# A nanobody against a secretion system sorting domain

The target is a secretion system C-terminal sorting domain-containing protein from Bacteria candidate phyla, and the binder is a 115-residue nanobody.

Target sequence: MPEVEQERGWDLGWLSFTNPTDGNLKVRYAYQRPTNLGIVGYDVQGRNCFSFHRRLSGQGTIGLDLTRLPEGVYLLRITEGDHQRIEKLVLLK

Starting design: QVQLVESGGGLVQAGGSLRLSCAASGFISNAVDYAWYRQAPGKEREWVAAISSSSGSTKYADSVKGRFTISRDNAKNTVYLQMNSLKPEDTAVYYCYVFGDDEYWGQGTQVTVSA

Predicted starting complex, target first:
């Protein structure tokens, strides 16, 4: 049931990131309107490991330094304006 | 090393159609997103369309919605851009872009739309 504000039909733009990452997480974005981007990473125990928030418009690439985190699987909560989704990130050095 | 080769560009009259292809070679991770970008003379490279490798969901820039369709064939590691109702403003070099464990760009294919 599914079609909701957290997926297709959303038209602010596009965001993707390197996965697996070596700890230098590259985030590519292309937003057609100013967008409040949030990326919050959690480990498998649910602990918040990092947070990133920025208002972006246009297109570009952002580097997030996660090299201090252990190798493993992380869950990213990605928020773009009113929409959010969960993505799996694999950190592999 | 991933290499991307675009094809399908050319000269077409306004209102016409073209289909671009981008064949990827080399190792590509399972979580690869594909996109098309374009760069018109004197302008910055801009995003046109994207397709998720995992869900197949597609997204488009407002300027091309309803006219362009991105699709892919995972068996061939190929992404396509069907461009319909072309306008002179669509004239640009079109670049294939792959985002997986790193970002990769093709060399570009010229699309020219005459009035």
């Amino acid at each position: 049931m599914p079609e909701v504000e957290q997926e297709r039909g959303w038209d602010l733009g596009w965001l993707s990131f390197t996965n697996p990452t070596d700890g230098n997480l590259k985030v590519r974005y292309a937003y057609q309107r100013p967008t409040n981007l949030g990326i919050v990473g959690y480990d498998v125990q649910g602990r918040n490991c990092f947070s990133f928030h920025r208002r972006l418009s246009g297109q570009g690439t952002i580097g997030l330094d996660l090299t201090r985190l252990p190798e493993g699987v992380y869950l990213l909560r990605i928020t773009e304006g009113d929409h959010q989704r969960i993505e799996k990130l694999v950190l592999l050095k | 090393q991933v290499q991307l080769v675009e094809s399908g560009g050319g000269l077409v009259q306004a209102g016409g159609s073209l289909r671009l292809s981008c064949a990827a070679s080399g190792f590509i991770s399972n979580a690869v997103d594909y996109a098309w970008y374009r760069q018109a003379p004197g302008k910055e490279r801009e995003w046109v369309a994207a397709i998720s490798s995992s869900s197949g969901s597609t997204k488009y820039a407002d300027s091309v919605k309803g006219r362009f369709t991105i699709s892919r064939d995972n068996a061939k590691n190929t992404v396509y851009l069907q461009m319909n109702s072309l306008k002179p403003e669509d004239t640009a070099v079109y670049y294939c872009y792959v985002f997986g464990d790193d970002e990769y760009w093709g060399q570009g294919t010229q699309v020219t739309v005459s009035a």

Numbering runs sequentially along each chain, not by an antibody scheme. Every structure and every change in binding described here is computed, not measured.

The starting design lies across the target's strands. Its Ala35, Tyr37, Trp47, Ala50 and Tyr97 surround target Trp14. In CDR3, Phe99 covers target Ser16, Phe17, Thr18, Lys26 and Arg28, while Asp102 and Glu103 form salt bridges with that lysine and arginine, respectively. In CDR1, Asp33 hydrogen-bonds to target Ser16. Each step is compared with the working design, the best one so far.

## 1. Y97S

What happens when Y97S shrinks a CDR3 tyrosine to serine? Predicted binding is stronger. Tyr97 rests against target Trp14 and Arg28, whereas Ser97 gives up that packing and hydrogen-bonds to Arg28. The binder's Tyr37 and Trp105 lose their interactions with this arginine. A well-placed hydroxyl may make up for these losses. Ser97 enters the working design.

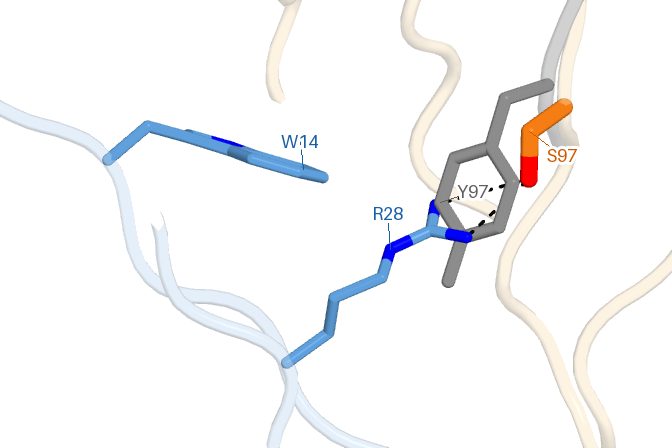
Y97S beside target Trp14 and Arg28, with the old side chain gray, the new one orange and target residues blue. Only one of the repeated predictions is pictured each time, with dashes for its possible hydrogen bonds; only those that persist from model to model count as bonds in the text.

## 2. S29K

Does S29K, which adds a positive charge to CDR1, matter? It is computed to be favorable. Neither residue holds a steady contact with the target, so the effect is probably indirect. The binder's Asp33 gains packing and a hydrogen bond with target Trp14, plus a salt bridge to Arg28. Meanwhile, binder Ala35 leaves Trp14, and Gly100 loses its backbone bond to target Asn19. Lys29 is kept.

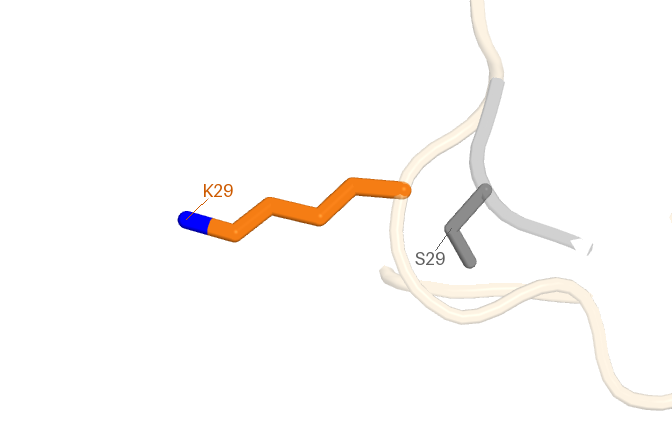
S29K, with the old binder laid onto the new pose and no target residue near enough to draw.

## 3. K29F and S97Y

How do K29F in CDR1 and S97Y in CDR3 fare together? The pair is expected to hurt. Phe29, like the lysine, makes no lasting contact. Tyr97 lies against target Trp14 and Arg28 and retains the hydrogen bond to the arginine, but binder Asp33 loses its salt bridge there. Neither substitution can be blamed separately, and both are dropped.

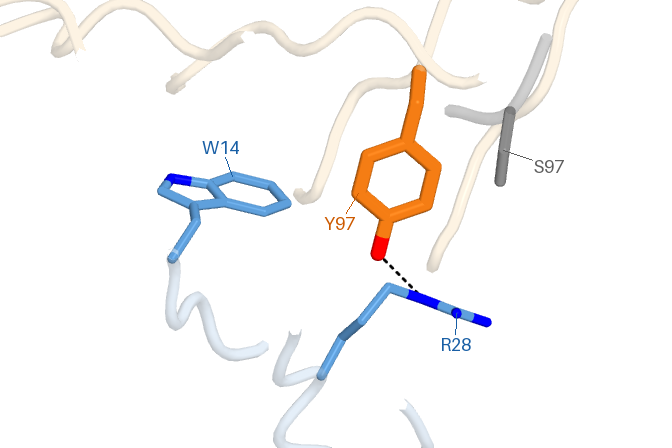
S97Y with target Trp14 and Arg28.

## 4. G100K

What does G100K do in CDR3? It is predicted to diminish binding. Gly100 only grazes target Thr18, while Lys100 makes a backbone hydrogen bond with Asn19, which needs no lysine side chain. Binder Asp33 loses its hydrogen bond to target Trp14 and its salt bridge to Arg28. Glycine may allow a loop shape that other residues strain to adopt, and it stays.

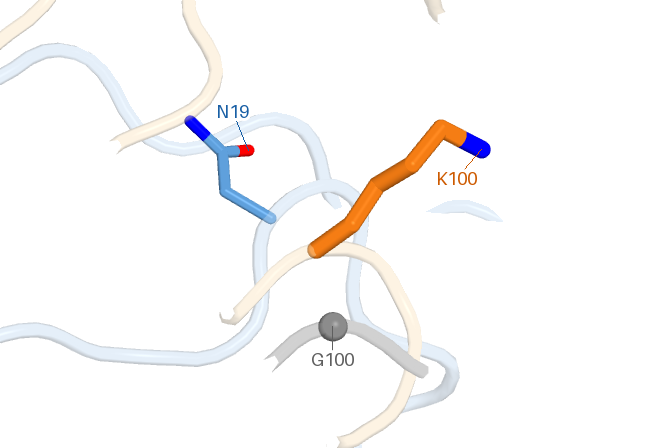
G100K next to target Asn19.

## 5. D33W

How does D33W, putting tryptophan in CDR1, change things? Predicted binding is much weaker. Asp33 hydrogen-bonds to target Trp14 and Ser16 and pairs with Arg28. The variant has no reliable placement, so its contacts cannot be read. A bulky, uncharged indole plausibly fits poorly where a small carboxylate accepts hydrogen bonds. Asp33 remains.

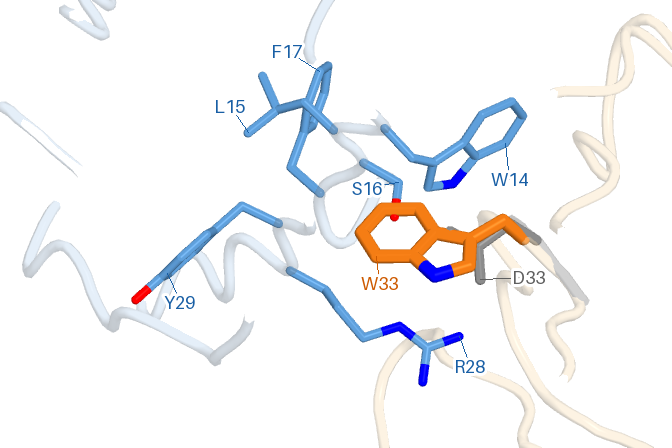
D33W laid onto the earlier design's pose, among target residues including Trp14, Ser16 and Arg28.

## 6. V32Y

And V32Y, one position earlier in CDR1? This is computed to be unfavorable. Binder Val32 brushes target Ser16, Phe17 and Asn19, and the tyrosine settles against Asn19. Binder Gly100 regains its backbone bond to Asn19, but Asp33 loses its Trp14 hydrogen bond and Arg28 salt bridge. The ring may gain its contact at its neighbor's expense. The working design is unchanged.

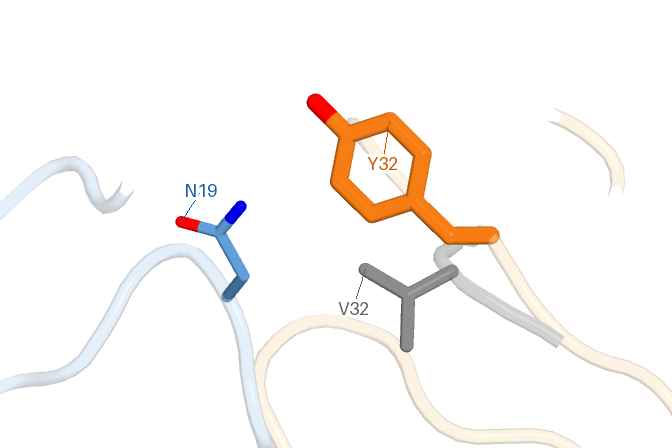
V32Y near target Asn19, with the old binder laid onto the new pose.

## 7. N30I and E103Q

What follows from combining N30I in CDR1 with E103Q in CDR3? Together they are expected to hurt badly. Asn30 hardly reaches target Pro20, but Glu103 forms a salt bridge with Arg28 and a hydrogen bond with Thr61. No trustworthy pose emerges for the variant. Losing the negative charge is a reasonable suspect, though the isoleucine could also contribute. Neither is retained.

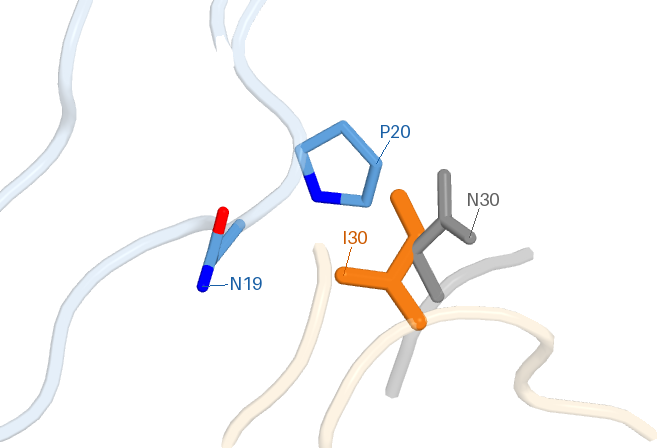
N30I with target Asn19 and Pro20.

## 8. D33L and F99E

Suppose D33L removes an acid from CDR1 while F99E adds one to CDR3: what then? Predicted binding falls sharply. The binder adopts a different pose, with Leu33 against target Trp10, Trp14 and Arg28 but without aspartate's polar bonds. Glu99 forms a salt bridge with Arg28 yet abandons the phenylalanine's contacts with Ser16, Phe17 and Lys26. The new ion pair apparently cannot offset the combined losses, and both substitutions are discarded.

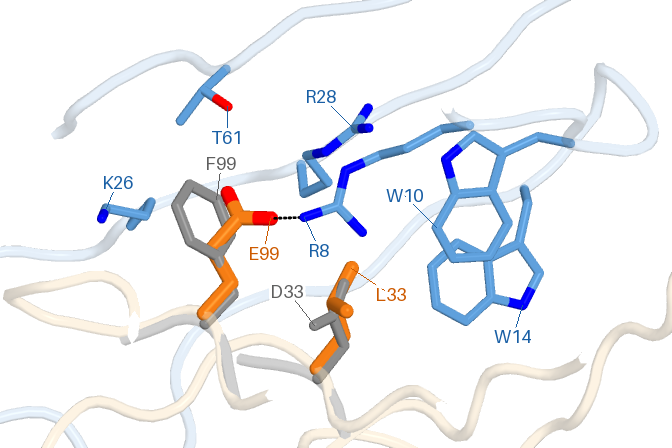
F99E and D33L, with the old binder laid onto the new pose, near target residues including Trp10, Trp14 and Arg28.

## 9. G100N

What about G100N, a modest polar side chain in CDR3? It is computed to be highly unfavorable. Asn100 only skims target Thr18 and Asn19, adding little to glycine's faint contact. The pose shifts, and binder Asp33 loses its hold on target Trp14 and Arg28. As with lysine, the cost seems to involve how the binder sits. Gly100 stays.

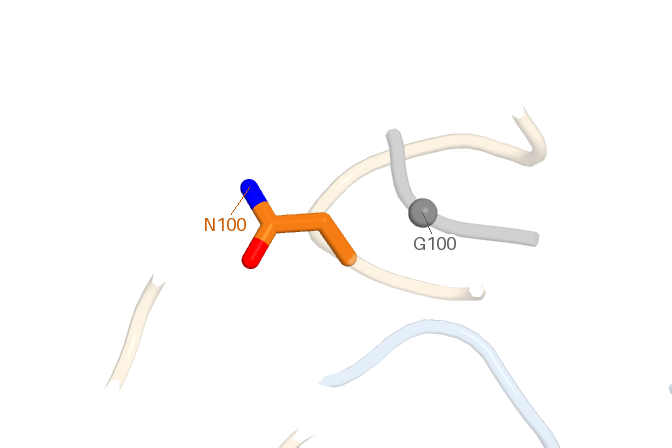
G100N, with no target residue close enough to be shown.

## 10. G100R

How does arginine fare at this CDR3 position, in G100R? It is predicted to diminish binding greatly. Like lysine, Arg100 trades a light touch on target Thr18 for a backbone bond to Asn19, and binder Asp33 again loses its bonds to Trp14 and Arg28. Since neutral asparagine also fares poorly, losing glycine is a likelier common cause than adding charge. The substitution is set aside.

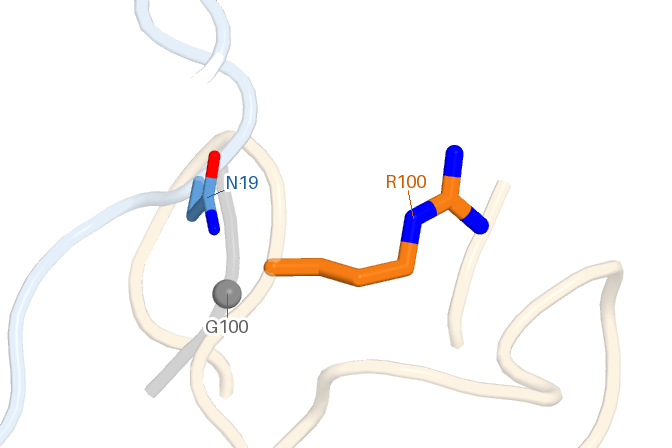
G100R beside target Asn19.

## 11. F99Y

What difference does the single hydroxyl of F99Y make in CDR3? Predicted binding is far weaker. Phe99 spans target Ser16, Phe17, Lys26 and Arg28, whereas Tyr99 keeps only the lysine and arginine. The hydroxyl gains no hydrogen bond and may keep the ring from seating fully. Phenylalanine is retained.

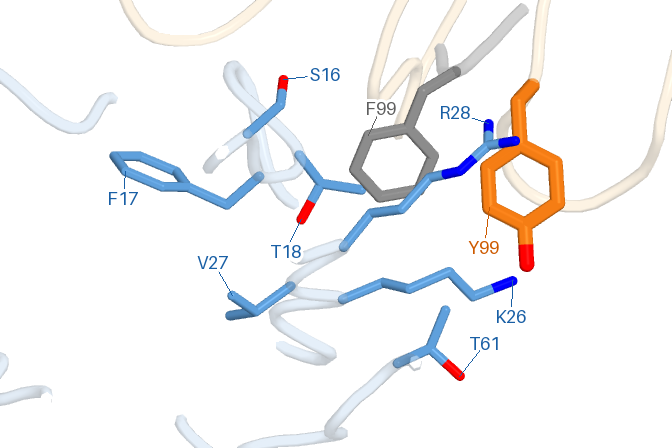
F99Y with target residues including Ser16, Phe17, Lys26 and Arg28.

## 12. S97A

What if S97A takes a hydroxyl away from CDR3? This is expected to hurt a great deal. Ser97 hydrogen-bonds to target Arg28, while alanine finds no steady partner. The pose moves, and binder Phe99 comes away from target Ser16, Phe17 and Lys26. This suggests that the benefit of Y97S involves polar bonding and not small size alone. Ser97 stays.

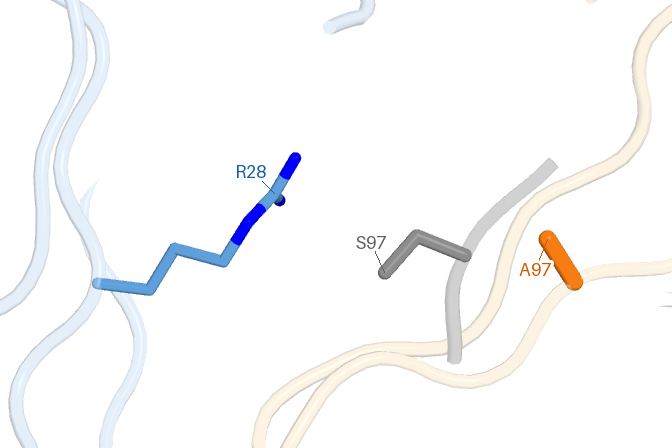
S97A near target Arg28.

## 13. T58L and F99Y

What happens when T58L in CDR2 accompanies F99Y in CDR3? The combination is computed to be strongly unfavorable. Position 58 is peripheral, with threonine grazing target Trp14 and leucine grazing Glu3. Tyr99 again loses target Ser16 and Phe17. F99Y alone carries a large predicted penalty, so it could account for this result, and leucine offers no evident rescue. Both are left behind.

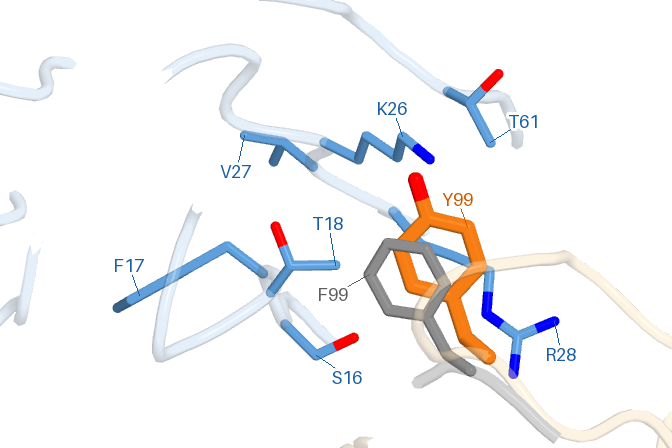
F99Y, in the variant also carrying T58L, with target residues including Ser16, Phe17, Lys26 and Arg28.

## 14. S97E and F99L

How do two CDR3 substitutions, S97E and F99L, act together? Predicted binding weakens markedly. Glu97 replaces serine's hydrogen bond to target Arg28 with a salt bridge. Leu99 still meets Lys26 and Arg28 but misses Ser16 and Phe17, and the pose shifts. The reduced coverage resembles that of F99Y, although the two effects cannot be separated here. Neither is adopted.

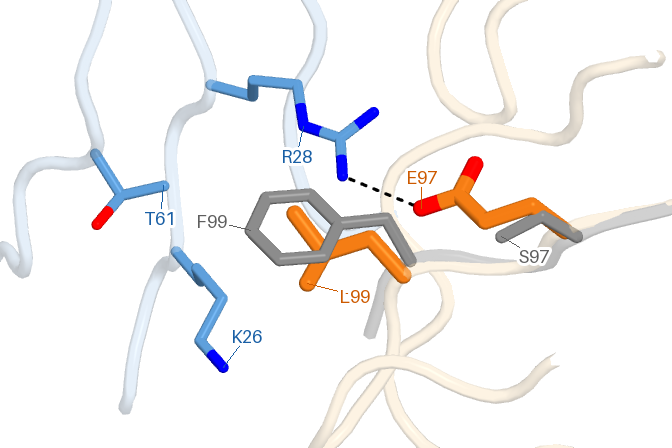
F99L and S97E near target Lys26, Arg28 and Thr61, with the old binder laid onto the new pose.

## 15. K59N and E103Y

Where do K59N in CDR2 and E103Y in CDR3 lead? They are predicted to diminish binding severely. In the working design, binder Lys59 leans on target Trp14, and Glu103 engages Arg28 and Thr61. The variant cannot be placed with confidence. This again points toward Glu103's charge, but that residue is never changed alone. The working design stands.

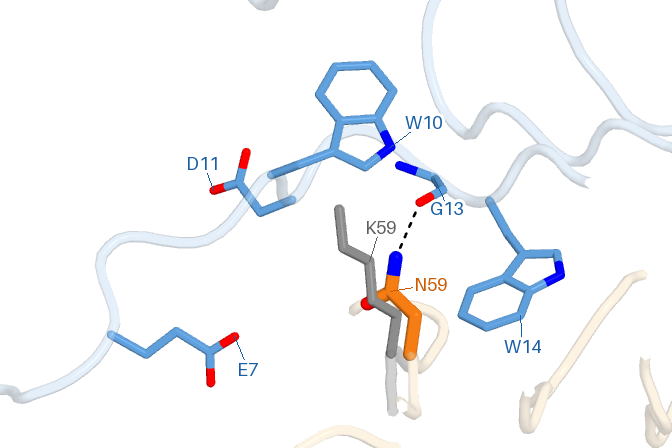
K59N with target residues including Asp11, Gly13 and Trp14.

## 16. V32I and S97Y

What comes of pairing V32I in CDR1 with S97Y in CDR3? The pair is predicted to boost binding. Ile32 rests against target Thr18, where valine only brushes nearby residues. Tyr97 contacts target Trp14 and Arg28 while preserving the hydrogen bond to the arginine. Binder Tyr37 also bonds to Arg28, and Gly100 and Glu103 gain contacts with target Lys26.

Binder Asp33 loses its salt bridge, so that interaction appears dispensable. S97Y fares differently alongside K29F, suggesting that context matters, and neither substitution earns sole credit. Both join the working design.

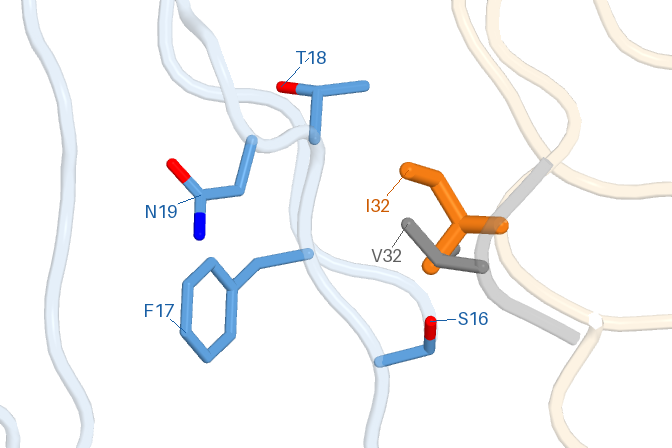
V32I with target Ser16, Phe17, Thr18 and Asn19.

## 17. F99W

How does the larger ring of F99W fare in CDR3? It is expected to hurt considerably. Phe99 now covers target Ser16, Phe17, Thr18, Lys26, Val27 and Arg28. Tryptophan loses Phe17 and Val27, while the binder's Gly100 and Glu103 lose their hold on target Lys26. The indole probably fits less snugly and disturbs the loop. Phe99 is kept.

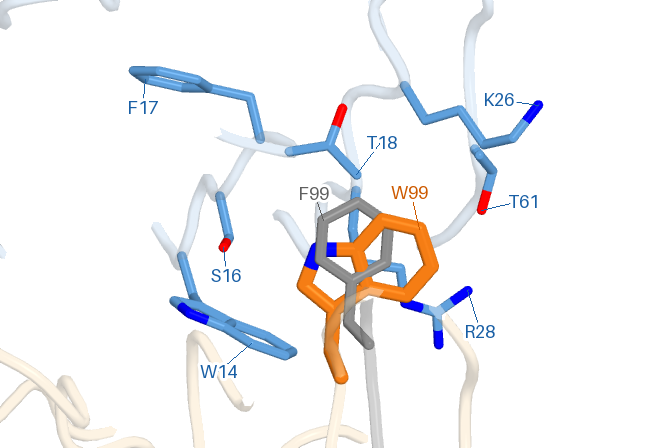
F99W among target residues including Ser16, Phe17, Thr18, Lys26 and Arg28.

## What this target wants from a binder

The best design comes from step 16. It differs from the start by S29K and V32I, with position 97 back to tyrosine. Its predicted binding is far stronger than the starting design's, and its interface is modelled with confidence.

Final design: QVQLVESGGGLVQAGGSLRLSCAASGFIKNAIDYAWYRQAPGKEREWVAAISSSSGSTKYADSVKGRFTISRDNAKNTVYLQMNSLKPEDTAVYYCYVFGDDEYWGQGTQVTVSA

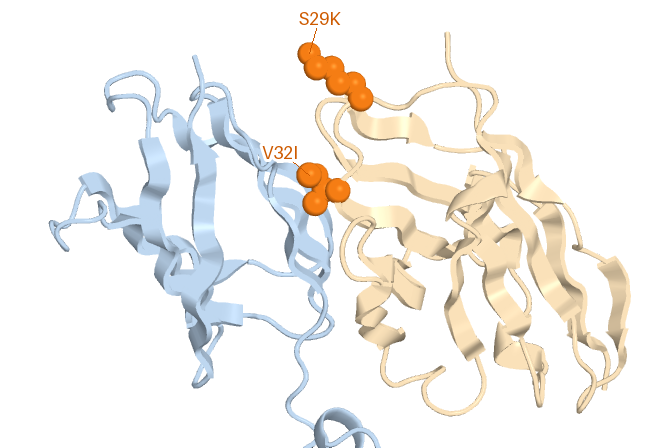
The final complex, with the target pale blue, the binder pale orange and side chains that differ from the start as orange spheres.

The predictions favor a binder that surrounds target Trp14 with small and aromatic side chains, here Ala35, Tyr37, Trp47, Ala50 and Tyr97, and offers polar partners to target Arg28 and Lys26. At binder position 97, they favor a hydroxyl that reaches Arg28, from serine or, in a suitable context, tyrosine. Position 99 prefers phenylalanine, which lies broadly across the strands, and position 100 prefers glycine.

Binder Asp33 suits the hydrogen-bonding groups of target Trp14 and Ser16. Glu103 suits target Lys26, Arg28 and Thr61, though the evidence comes from paired substitutions. Lys29 appears to help indirectly, and Ile32, together with Tyr97, adds favorable packing.

The predictions argue against large rings at binder positions 32 and 33, alanine at 97, and every tested replacement of Phe99 or Gly100. They also discourage chasing a new salt bridge to target Arg28 at the cost of the surrounding fit.